The target was a putative adenylate kinase, and the binder was a 117-residue nanobody (VHH).

Target sequence: MTGIRIAVTGTPGVGKTTFCERFKWSKISVQELAEQHGCIDEVDEDGVAPIDVDALSQEINWPEGDYWLIDGHLSHLLPVDAAIVIRCKPSALQRRLESRGYSAQKINENVECELIGSIVAECLDLPFLELDSADGLESMIASAEAWITDGFKPQRPSEPIDWIHEIHGED

Starting nanobody: EVQLVESGGGLVQPGRSLTLSCAASGSITSKNVMGWYRQAPGKQRELVAAIASRRPLYADSVKGRFTISRDNAKNSIYLQMNSLRPEDTALYYCARFTVRNGARIYWGQGTQVTVSS

Co-folded model of the target and the binder:
């Protein structure tokens, strides 16, 4: 019997892995799945070996089990049943990425992608839940558990997160 | 690789309208977020509008005056700019957002819009 696979996704730096570690369910990263399936492309100009997510999506053999969290910013592009999208206010995300030593260009790209909701836009074919990292880990876990127990309802956020209204005051 | 080519800029009087177009040379999908940014002289580049499948988002300064739209069959997005003001004078850039290779923003070369009496 095939279990349920839930993508835990969001812009790099939003806290996906910490969220997944708090759940009692089995978890696996997109990186681990890509390595297991040989779906890692040649190292790019930034020194990163990108994941071939299209190949992975076609070739994937899900691990056995009833419930799996699939951790990664590409996880929602795999054949999953639902997605949890962790969001982070762009100013807070910028500070987090600076503390990790990202280049100014990489910080700007990630912050802009979070600002415009790039990952949420890619989840529109799935039931998905948005969680604001500012609400704290306990609150996020409780919301996700309730949403899962309710069968992924509502299938769309009732109060969508929209950062764009604040850009002109913060630039 | 996707290349973005803007067109439709020009010199117009205040209160008039312009439509900007951005054609993508590579494959885009309804999931890709695309948008328009602008950069006025001496200012930083700022978001104007963004669109994914059907839901547009607008900066407060243009809401109600500008409309972004998307035609996936033509691999294009558009910006209808109504009730133009001198403050809208800027170089307007098309942008495509992706997360596949980490967060990346692909930019067009820009098209100049000048609103002057």
């Amino acid at each position: 019997m095939t279990g349920i696979r839930i993508a835990v996704t969001g812009t790099p730096g939003v806290g996906k892995t910490t969220f997944c570690e708090r759940f009692k369910w089995s978890k696996i990263s997109v990186q681990e799945l890509a390595e297991q399936h040989g779906c890692i492309d040649e190292v790019d100009e930034d020194g990163v070996a990108p994941i071939d997510v299209d190949a992975l999506s076609q070739e994937i053999n899900w691990p056995e089990g009833d419930y799996w969290l699939i951790d990664g910013h590409l996880s929602h592009l795999l054949p999953v049943d639902a997605a949890i999208v962790i969001r982070c206010k762009p100013s807070a995300l910028q500070r987090r990425l600076e503390s990790r030593g990202y280049s100014a260009q990489k910080i700007n790209e990630n912050v802009e992608c979070e600002l415009i909701g790039s990952i949420v836009a890619e989840c529109l074919d799935l039931p998905f839940l948005e969680l604001d990292s500012a609400d704290g880990l306990e609150s996020m876990i409780a919301s996700a558990e309730a949403w899962i127990t309710d069968g992924f309802k509502p299938q769309r956020p009732s109060e969508p997160i929209d950062w764009i209204h604040e850009i002109h005051g913060e630039d | 690789e996707v290349q973005l080519v803007e067109s439709g800029g020009g010199l117009v009087q205040p209160g008039r309208s312009l439509t900007l177009s951005c054609a993508a040379s590579g494959s885009i999908t309804s999931k890709n977020v695309m948008g328009w940014y602008r950069q006025a002289p001496g200012k930083q580049r700022e978001l104007v509008a963004a669109i994914a499948s059907r839901r547009p988002l607008y900066a407060d300064s243009v809401k109600g005056r500008f409309t972004i739209s998307r035609d996936n069959a033509k691999n294009s997005i558009y910006l209808q700019m109504n009730s133009l003001r001198p403050e809208d004078t800027a170089l307007y850039y098309c942008a495509r957002f992706t997360v596949r290779n980490g967060a990346r923003i692909y930019w067009g070369q820009g098209t100049q819009v000048t609103v002057s009496s």

The site centred on a largely helical stretch of the target from E109 to L124, where hydrophobic residues such as I116 and I119 lay among glutamates. Around it were loop residues P12 and H73, the acidic D46 and D54, and a helix bearing I164 and H168. Residues are numbered sequentially along each chain, without an antibody numbering scheme.

All structures and effects on binding described here were computed rather than measured. In each round, substitutions were made in the incumbent, the best nanobody up to that point.

## Round 1: K31H

For the K31H variant, predicted affinity held about steady. In CDR1, K31 had rested against target E122 and formed a salt bridge with D125, whereas histidine made only a hydrogen bond to D125. The salt bridge therefore seemed replaceable, and the starting design remained the incumbent.

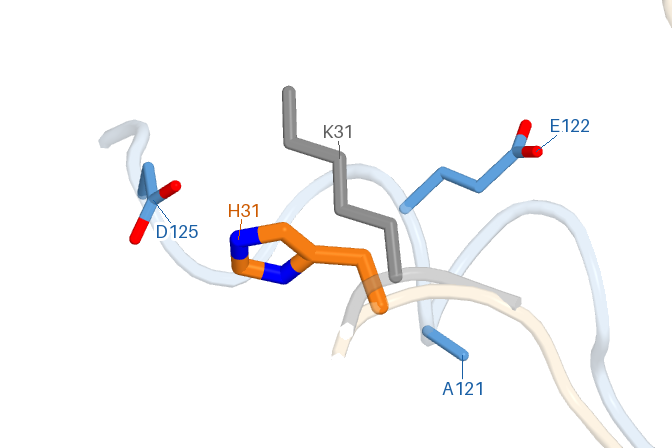
K31H beside target A121, E122 and D125, with the old side chain in gray, the new one in orange and target residues in blue. In every panel, a dashed line is a polar contact in that particular model; a bond that most other predictions lack is treated as absent in the text.

## Round 2: A59V/G102S

With A59V/G102S in place, the target was predicted to be engaged about as well as by the incumbent. Valine in CDR2 firmed up a marginal contact with target H168, while serine in CDR3 found no stable partner where glycine had grazed target H73. Neither substitution was kept.

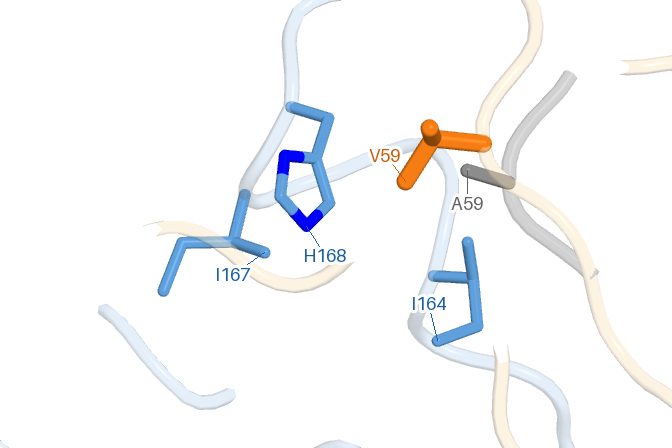
A59V near target I164, I167 and H168.

## Round 3: V33S

V33S made the modelled binder stickier toward the target. The CDR1 valine had leaned on target I116, while the smaller serine only brushed I116, S118 and A121, and binder L57 gained contact with I116. Removing bulk may have let neighbouring side chains settle against the target. V33S was carried forward.

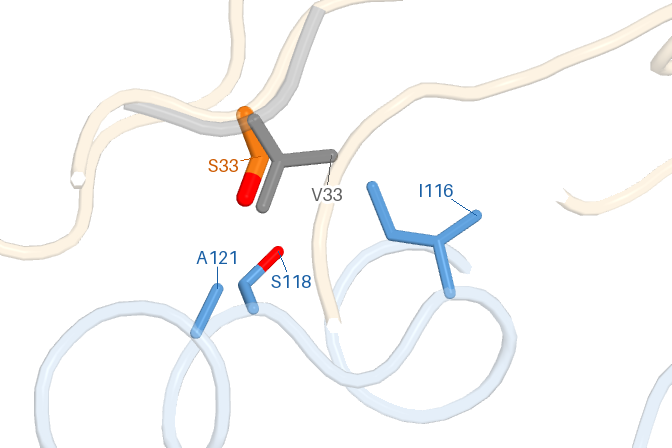
V33S with target I116, S118 and A121.

## Round 4: F97R

F97R greatly weakened predicted affinity. The CDR3 phenylalanine had covered target E112, C113 and I116. Arginine instead formed a salt bridge with target E122, and the pose shifted. Binder R100 picked up target D41 and P50, but binder Y37 lost its packing against E112, and L47 parted from I116 and I164. New charge pairs apparently could not repay the lost nonpolar contact, and F97 stayed.

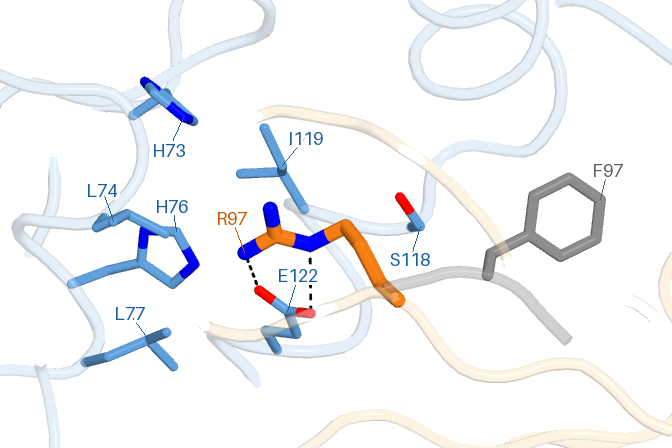
F97R among target H73, L74, S118, I119 and E122.

## Round 5: R100S

The R100S mutant looked like a step backward in the predictions. R100, in CDR3, had lain against target V53 and formed a salt bridge with D54. The short, neutral serine merely skimmed target L74, and the hydrogen bond from binder D60 to target H165 also disappeared. Arginine was retained.

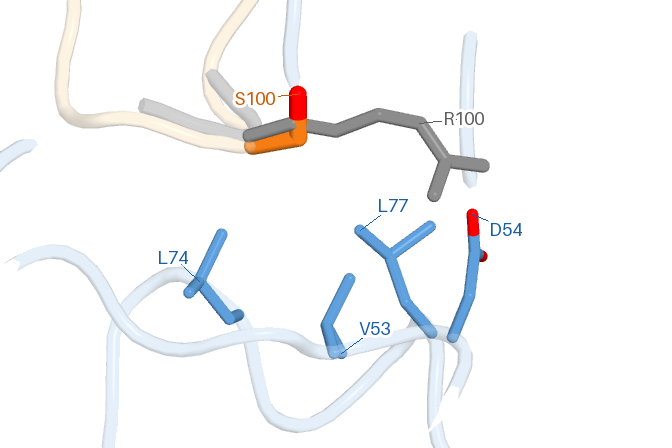
R100S near target V53, D54, L74 and L77.

## Round 6: R100F

For the R100F variant, computed affinity declined. Phenylalanine preserved the contact with target V53 but could not pair with D54. Together with the serine result, this suggested that the position needed positive charge and that bulk alone was insufficient. The incumbent was unchanged.

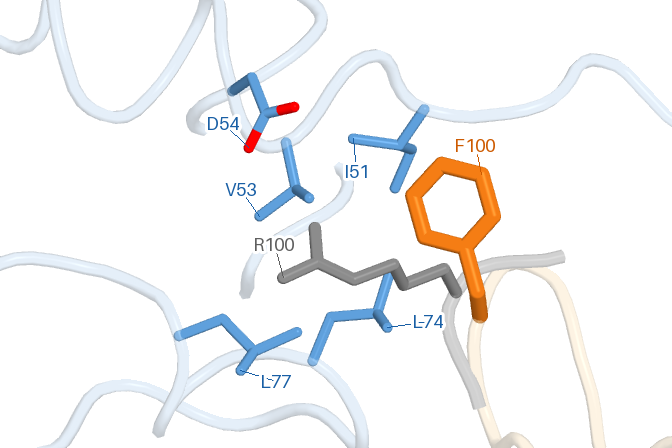
R100F beside target I51, V53, D54, L74 and L77.

## Round 7: A103P

With A103P in place, the target was engaged better in the model than by the incumbent. The CDR3 alanine had touched target E109, N110 and C113, with a backbone hydrogen bond to K106. Proline gave up K106 and E109 but reached target P12. Its ring may have filled the space better or steadied the loop. A103P joined V33S in the incumbent.

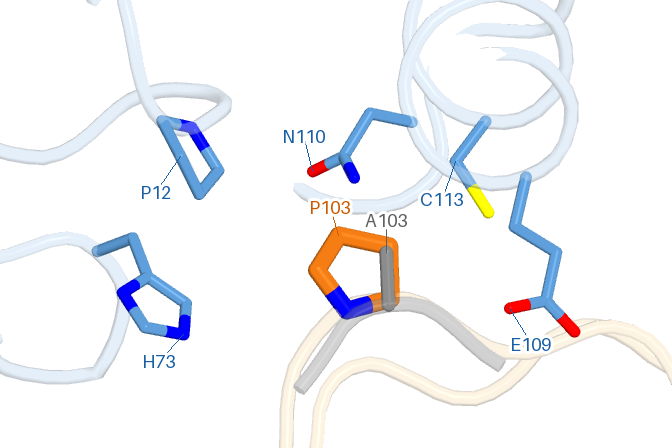
A103P with target P12, H73, E109, N110 and C113.

## Round 8: I105S

I105S left the binder far less sticky in the prediction. Serine kept this CDR3 position's backbone hydrogen bond to target E109 but lost isoleucine's packing against E109 and E112. Binder A52 and F97 also lost touch with target I116 and C113, respectively, although binder S33 gained a hydrogen bond to S118. The glutamates' nonpolar stems probably favoured a hydrophobic neighbour, and I105 stayed.

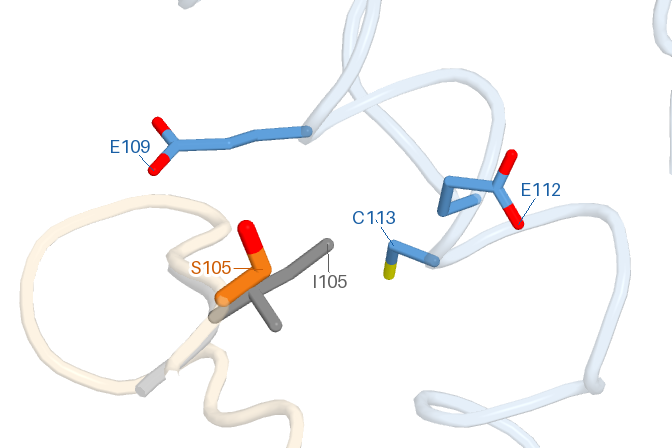
I105S beside target E109, E112 and C113.

## Round 9: F97I/V99H

F97I/V99H lowered predicted affinity. Isoleucine kept target C113 but lacked the phenyl ring's contacts with E112 and I116. Nearby in CDR3, V99 had met target I119 and E122; histidine lay against C113 and I119 and hydrogen-bonded to S118, E122 and, through a backbone interaction, H73. Binder N101 also reached target P50. Losing the ring or burying a polar group may have outweighed these gains, but neither substitution was tested alone. Both were dropped.

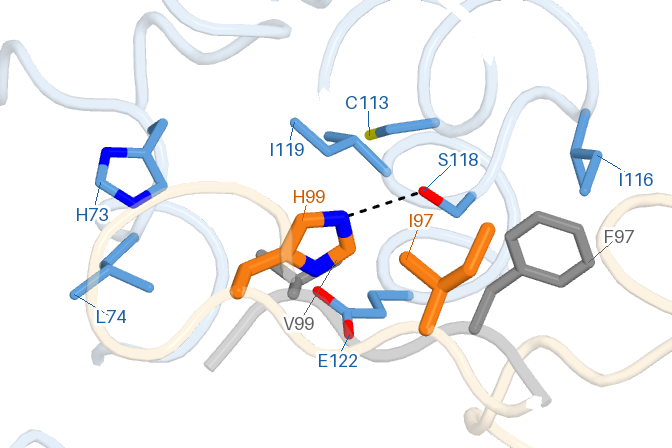
F97I/V99H among target H73, C113, I116, S118, I119 and E122.

## Round 10: A52K/R55W

The A52K/R55W mutant came out as a predicted setback. In CDR2, lysine contacted target A121 where alanine had met I116, and tryptophan found no lasting partner where arginine had grazed P160. Binder L47 lost target I164, while N101 gained P50. The cost could not be assigned to either substitution, and neither was kept.

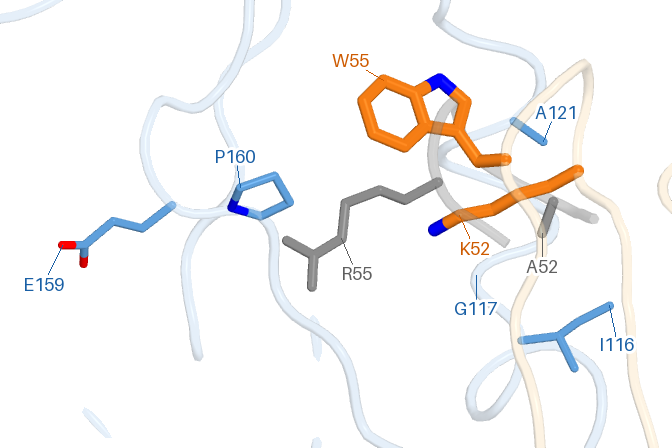
A52K/R55W near target I116, A121 and P160.

## Round 11: A52P

For the A52P variant, modelled affinity was essentially unchanged. Proline only skimmed target I116 and A121, loosening alanine's contact with I116, and binder K31 slipped off target E122. Those contacts appeared to matter little. The incumbent stood.

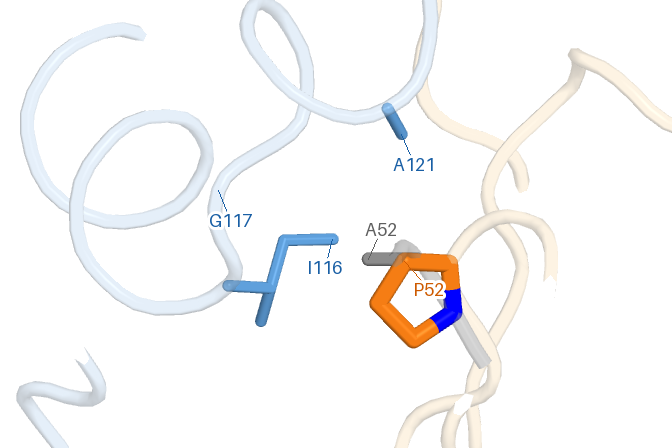
A52P with target I116, G117 and A121.

## Round 12: S33I

With S33I in place, predicted engagement was poorer than the incumbent's. Isoleucine pressed against target I116, S118 and A121, which serine had only brushed. However, binder A50 and A52 lost target I116, and V99 lost E122. The larger side chain may have propped its neighbours away from the surface, and it was not adopted.

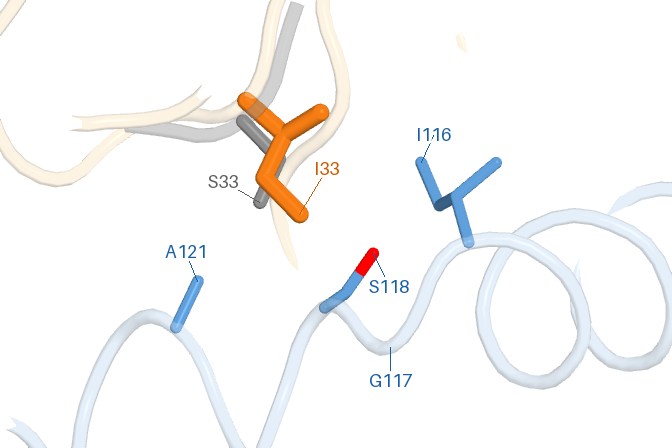
S33I beside target I116, G117, S118 and A121.

## Round 13: S33T

S33T rendered the modelled binder less sticky. Threonine settled on target I116, while binder A52 lost that residue and K31 lost target E122. Because threonine retained a hydroxyl, its extra methyl group was the likely liability. Serine stayed.

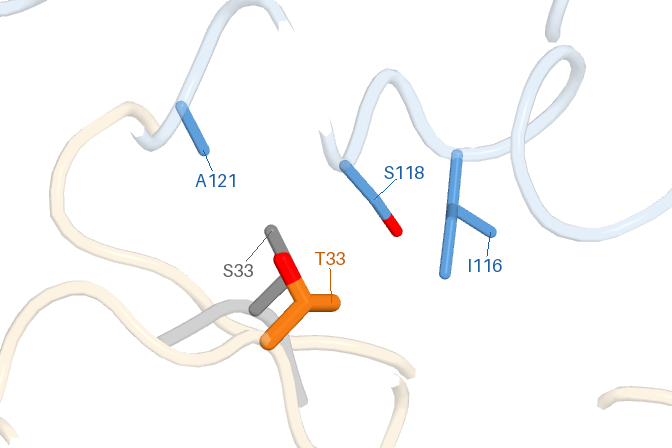
S33T near target I116, S118 and A121.

## Round 14: S33V

S33V, a return to the starting residue, weakened computed affinity. Valine again sat against target I116, and binder A52 lost its own contact there. This agreed with round 3, now with P103 present, and the reversion was discarded.

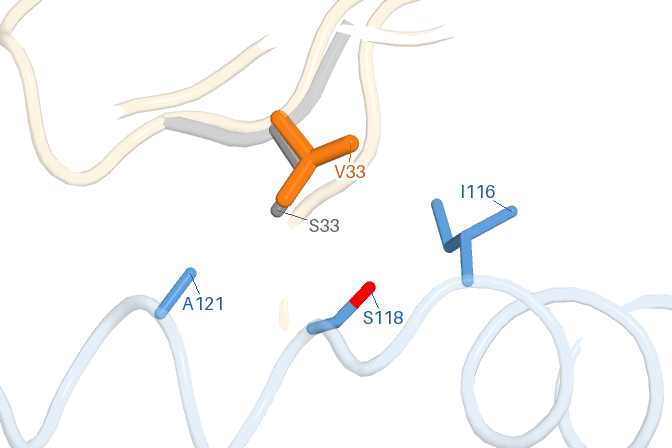
S33V with target I116, S118 and A121.

## Round 15: K31N

The K31N mutant looked like a wash in the predictions. Asparagine gave up lysine's contact with target E122 and its salt bridge to D125, coming only into faint contact with A121 and D125. As in round 1, charge here seemed dispensable. The incumbent kept K31.

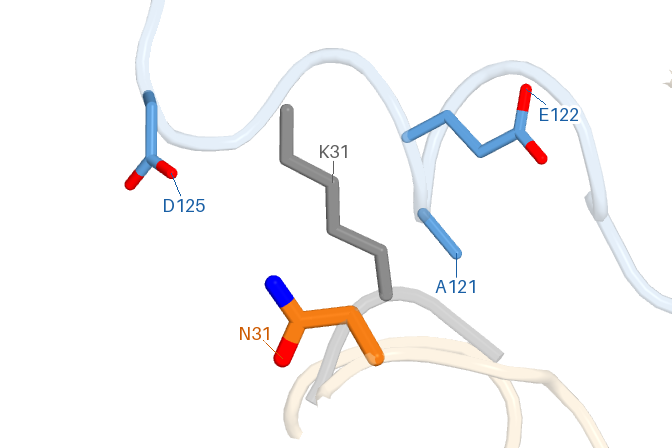
K31N beside target A121, E122 and D125.

## Round 16: S33L

For the S33L variant, predicted affinity fell sharply. Leucine turned serine's light contacts with target I116, S118 and A121 into close ones, and binder A52 lost I116. Crowding was again plausible, though the contacts did not explain why leucine cost more than isoleucine. S33 was retained.

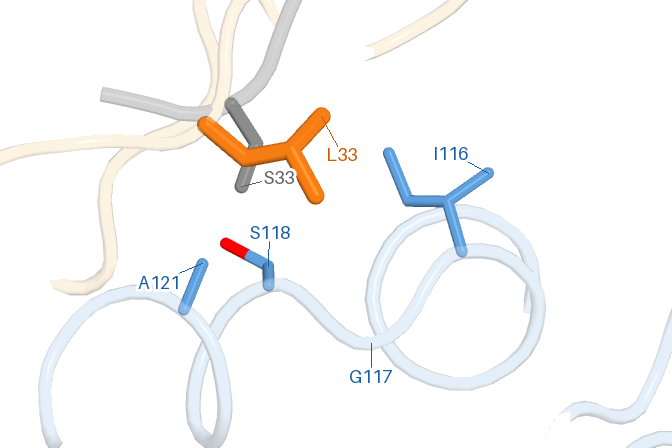
S33L among target I116, G117, S118 and A121.

## Round 17: Y58L

With Y58L in place, modelled engagement roughly matched the incumbent's. Both side chains at this CDR2 position only grazed target I164, consistent with a peripheral role. Binder A52 lost target I116 at no evident cost, so that loss alone was unlikely to explain the results at position 33. Y58L was not carried forward.

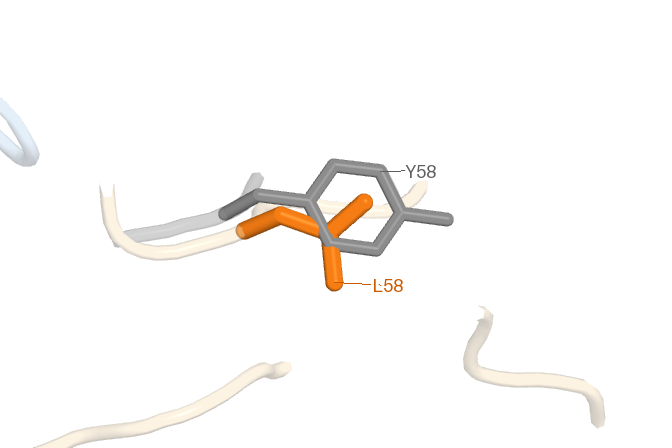
Y58L, with no target residue close enough to be drawn.

## Round 18: S53G/P103I

S53G/P103I made the binder stickier in the prediction. In CDR2, glycine skimmed target A121 and L124 just as serine had. Isoleucine kept proline's contacts with target P12, N110 and C113 and added H73. Binder R100 gained packing against target D54, while K31, A52 and F97 lost E122, I116 and C113, respectively. Better filling at position 103 was a plausible cause, but the substitutions were not separated. Both were kept.

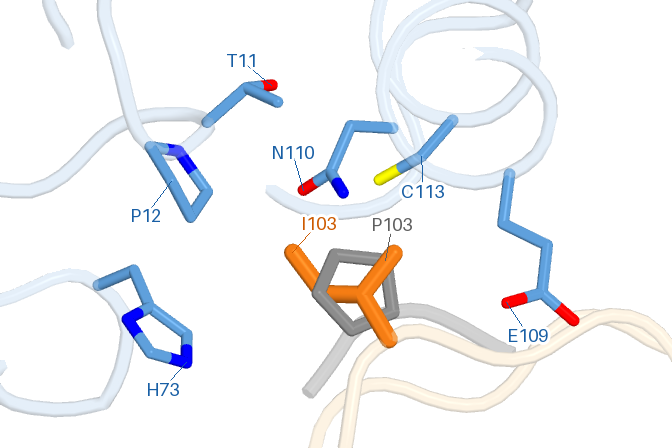
P103I with target P12, H73, N110 and C113.

## The best design

The best design carried V33S/S53G/A103I relative to the start. It ranked far above the start in predicted binding, and its interface was modelled with confidence.

Final nanobody: EVQLVESGGGLVQPGRSLTLSCAASGSITSKNSMGWYRQAPGKQRELVAAIAGRRPLYADSVKGRFTISRDNAKNSIYLQMNSLRPEDTALYYCARFTVRNGIRIYWGQGTQVTVSS

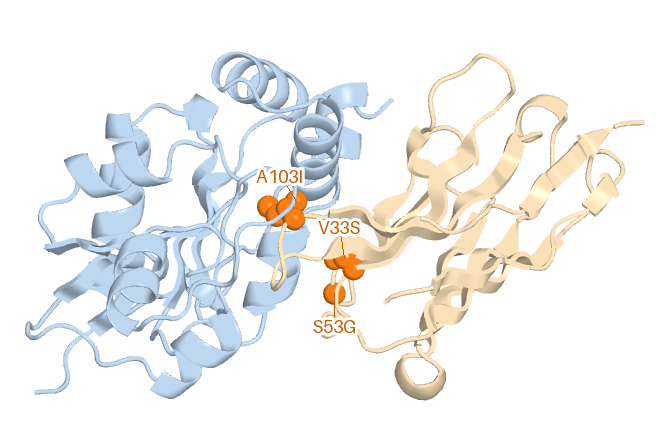
The whole final complex, with the target in pale blue, the binder in pale orange and side chains that differ from the start as orange spheres.

## What the predictions favoured

CDR3 carried much of the interface. The predictions favoured aromatic F97 over target E112 and I116, hydrophobic I105 along target E109 and E112, and positively charged R100 beside target D54. At position 103, the better designs had a nonpolar residue larger than alanine facing target P12, N110 and C113. Binder V99 lay against target I119 and E122. Further contacts came from binder residues that were never varied: Y37 with target E112, L47, A50 and L57 around I116, and R104 with D44 and D46.

Binder position 33 did best when small, with serine ahead of threonine, valine, isoleucine and especially leucine. Positions 31 and 58 tolerated the substitutions tried, and A52P and A59V/G102S were likewise neutral. The main changes to avoid, according to the predictions, were added bulk at 33, arginine in place of the ring at 97, loss of the charge at 100 and a small polar side chain at 105.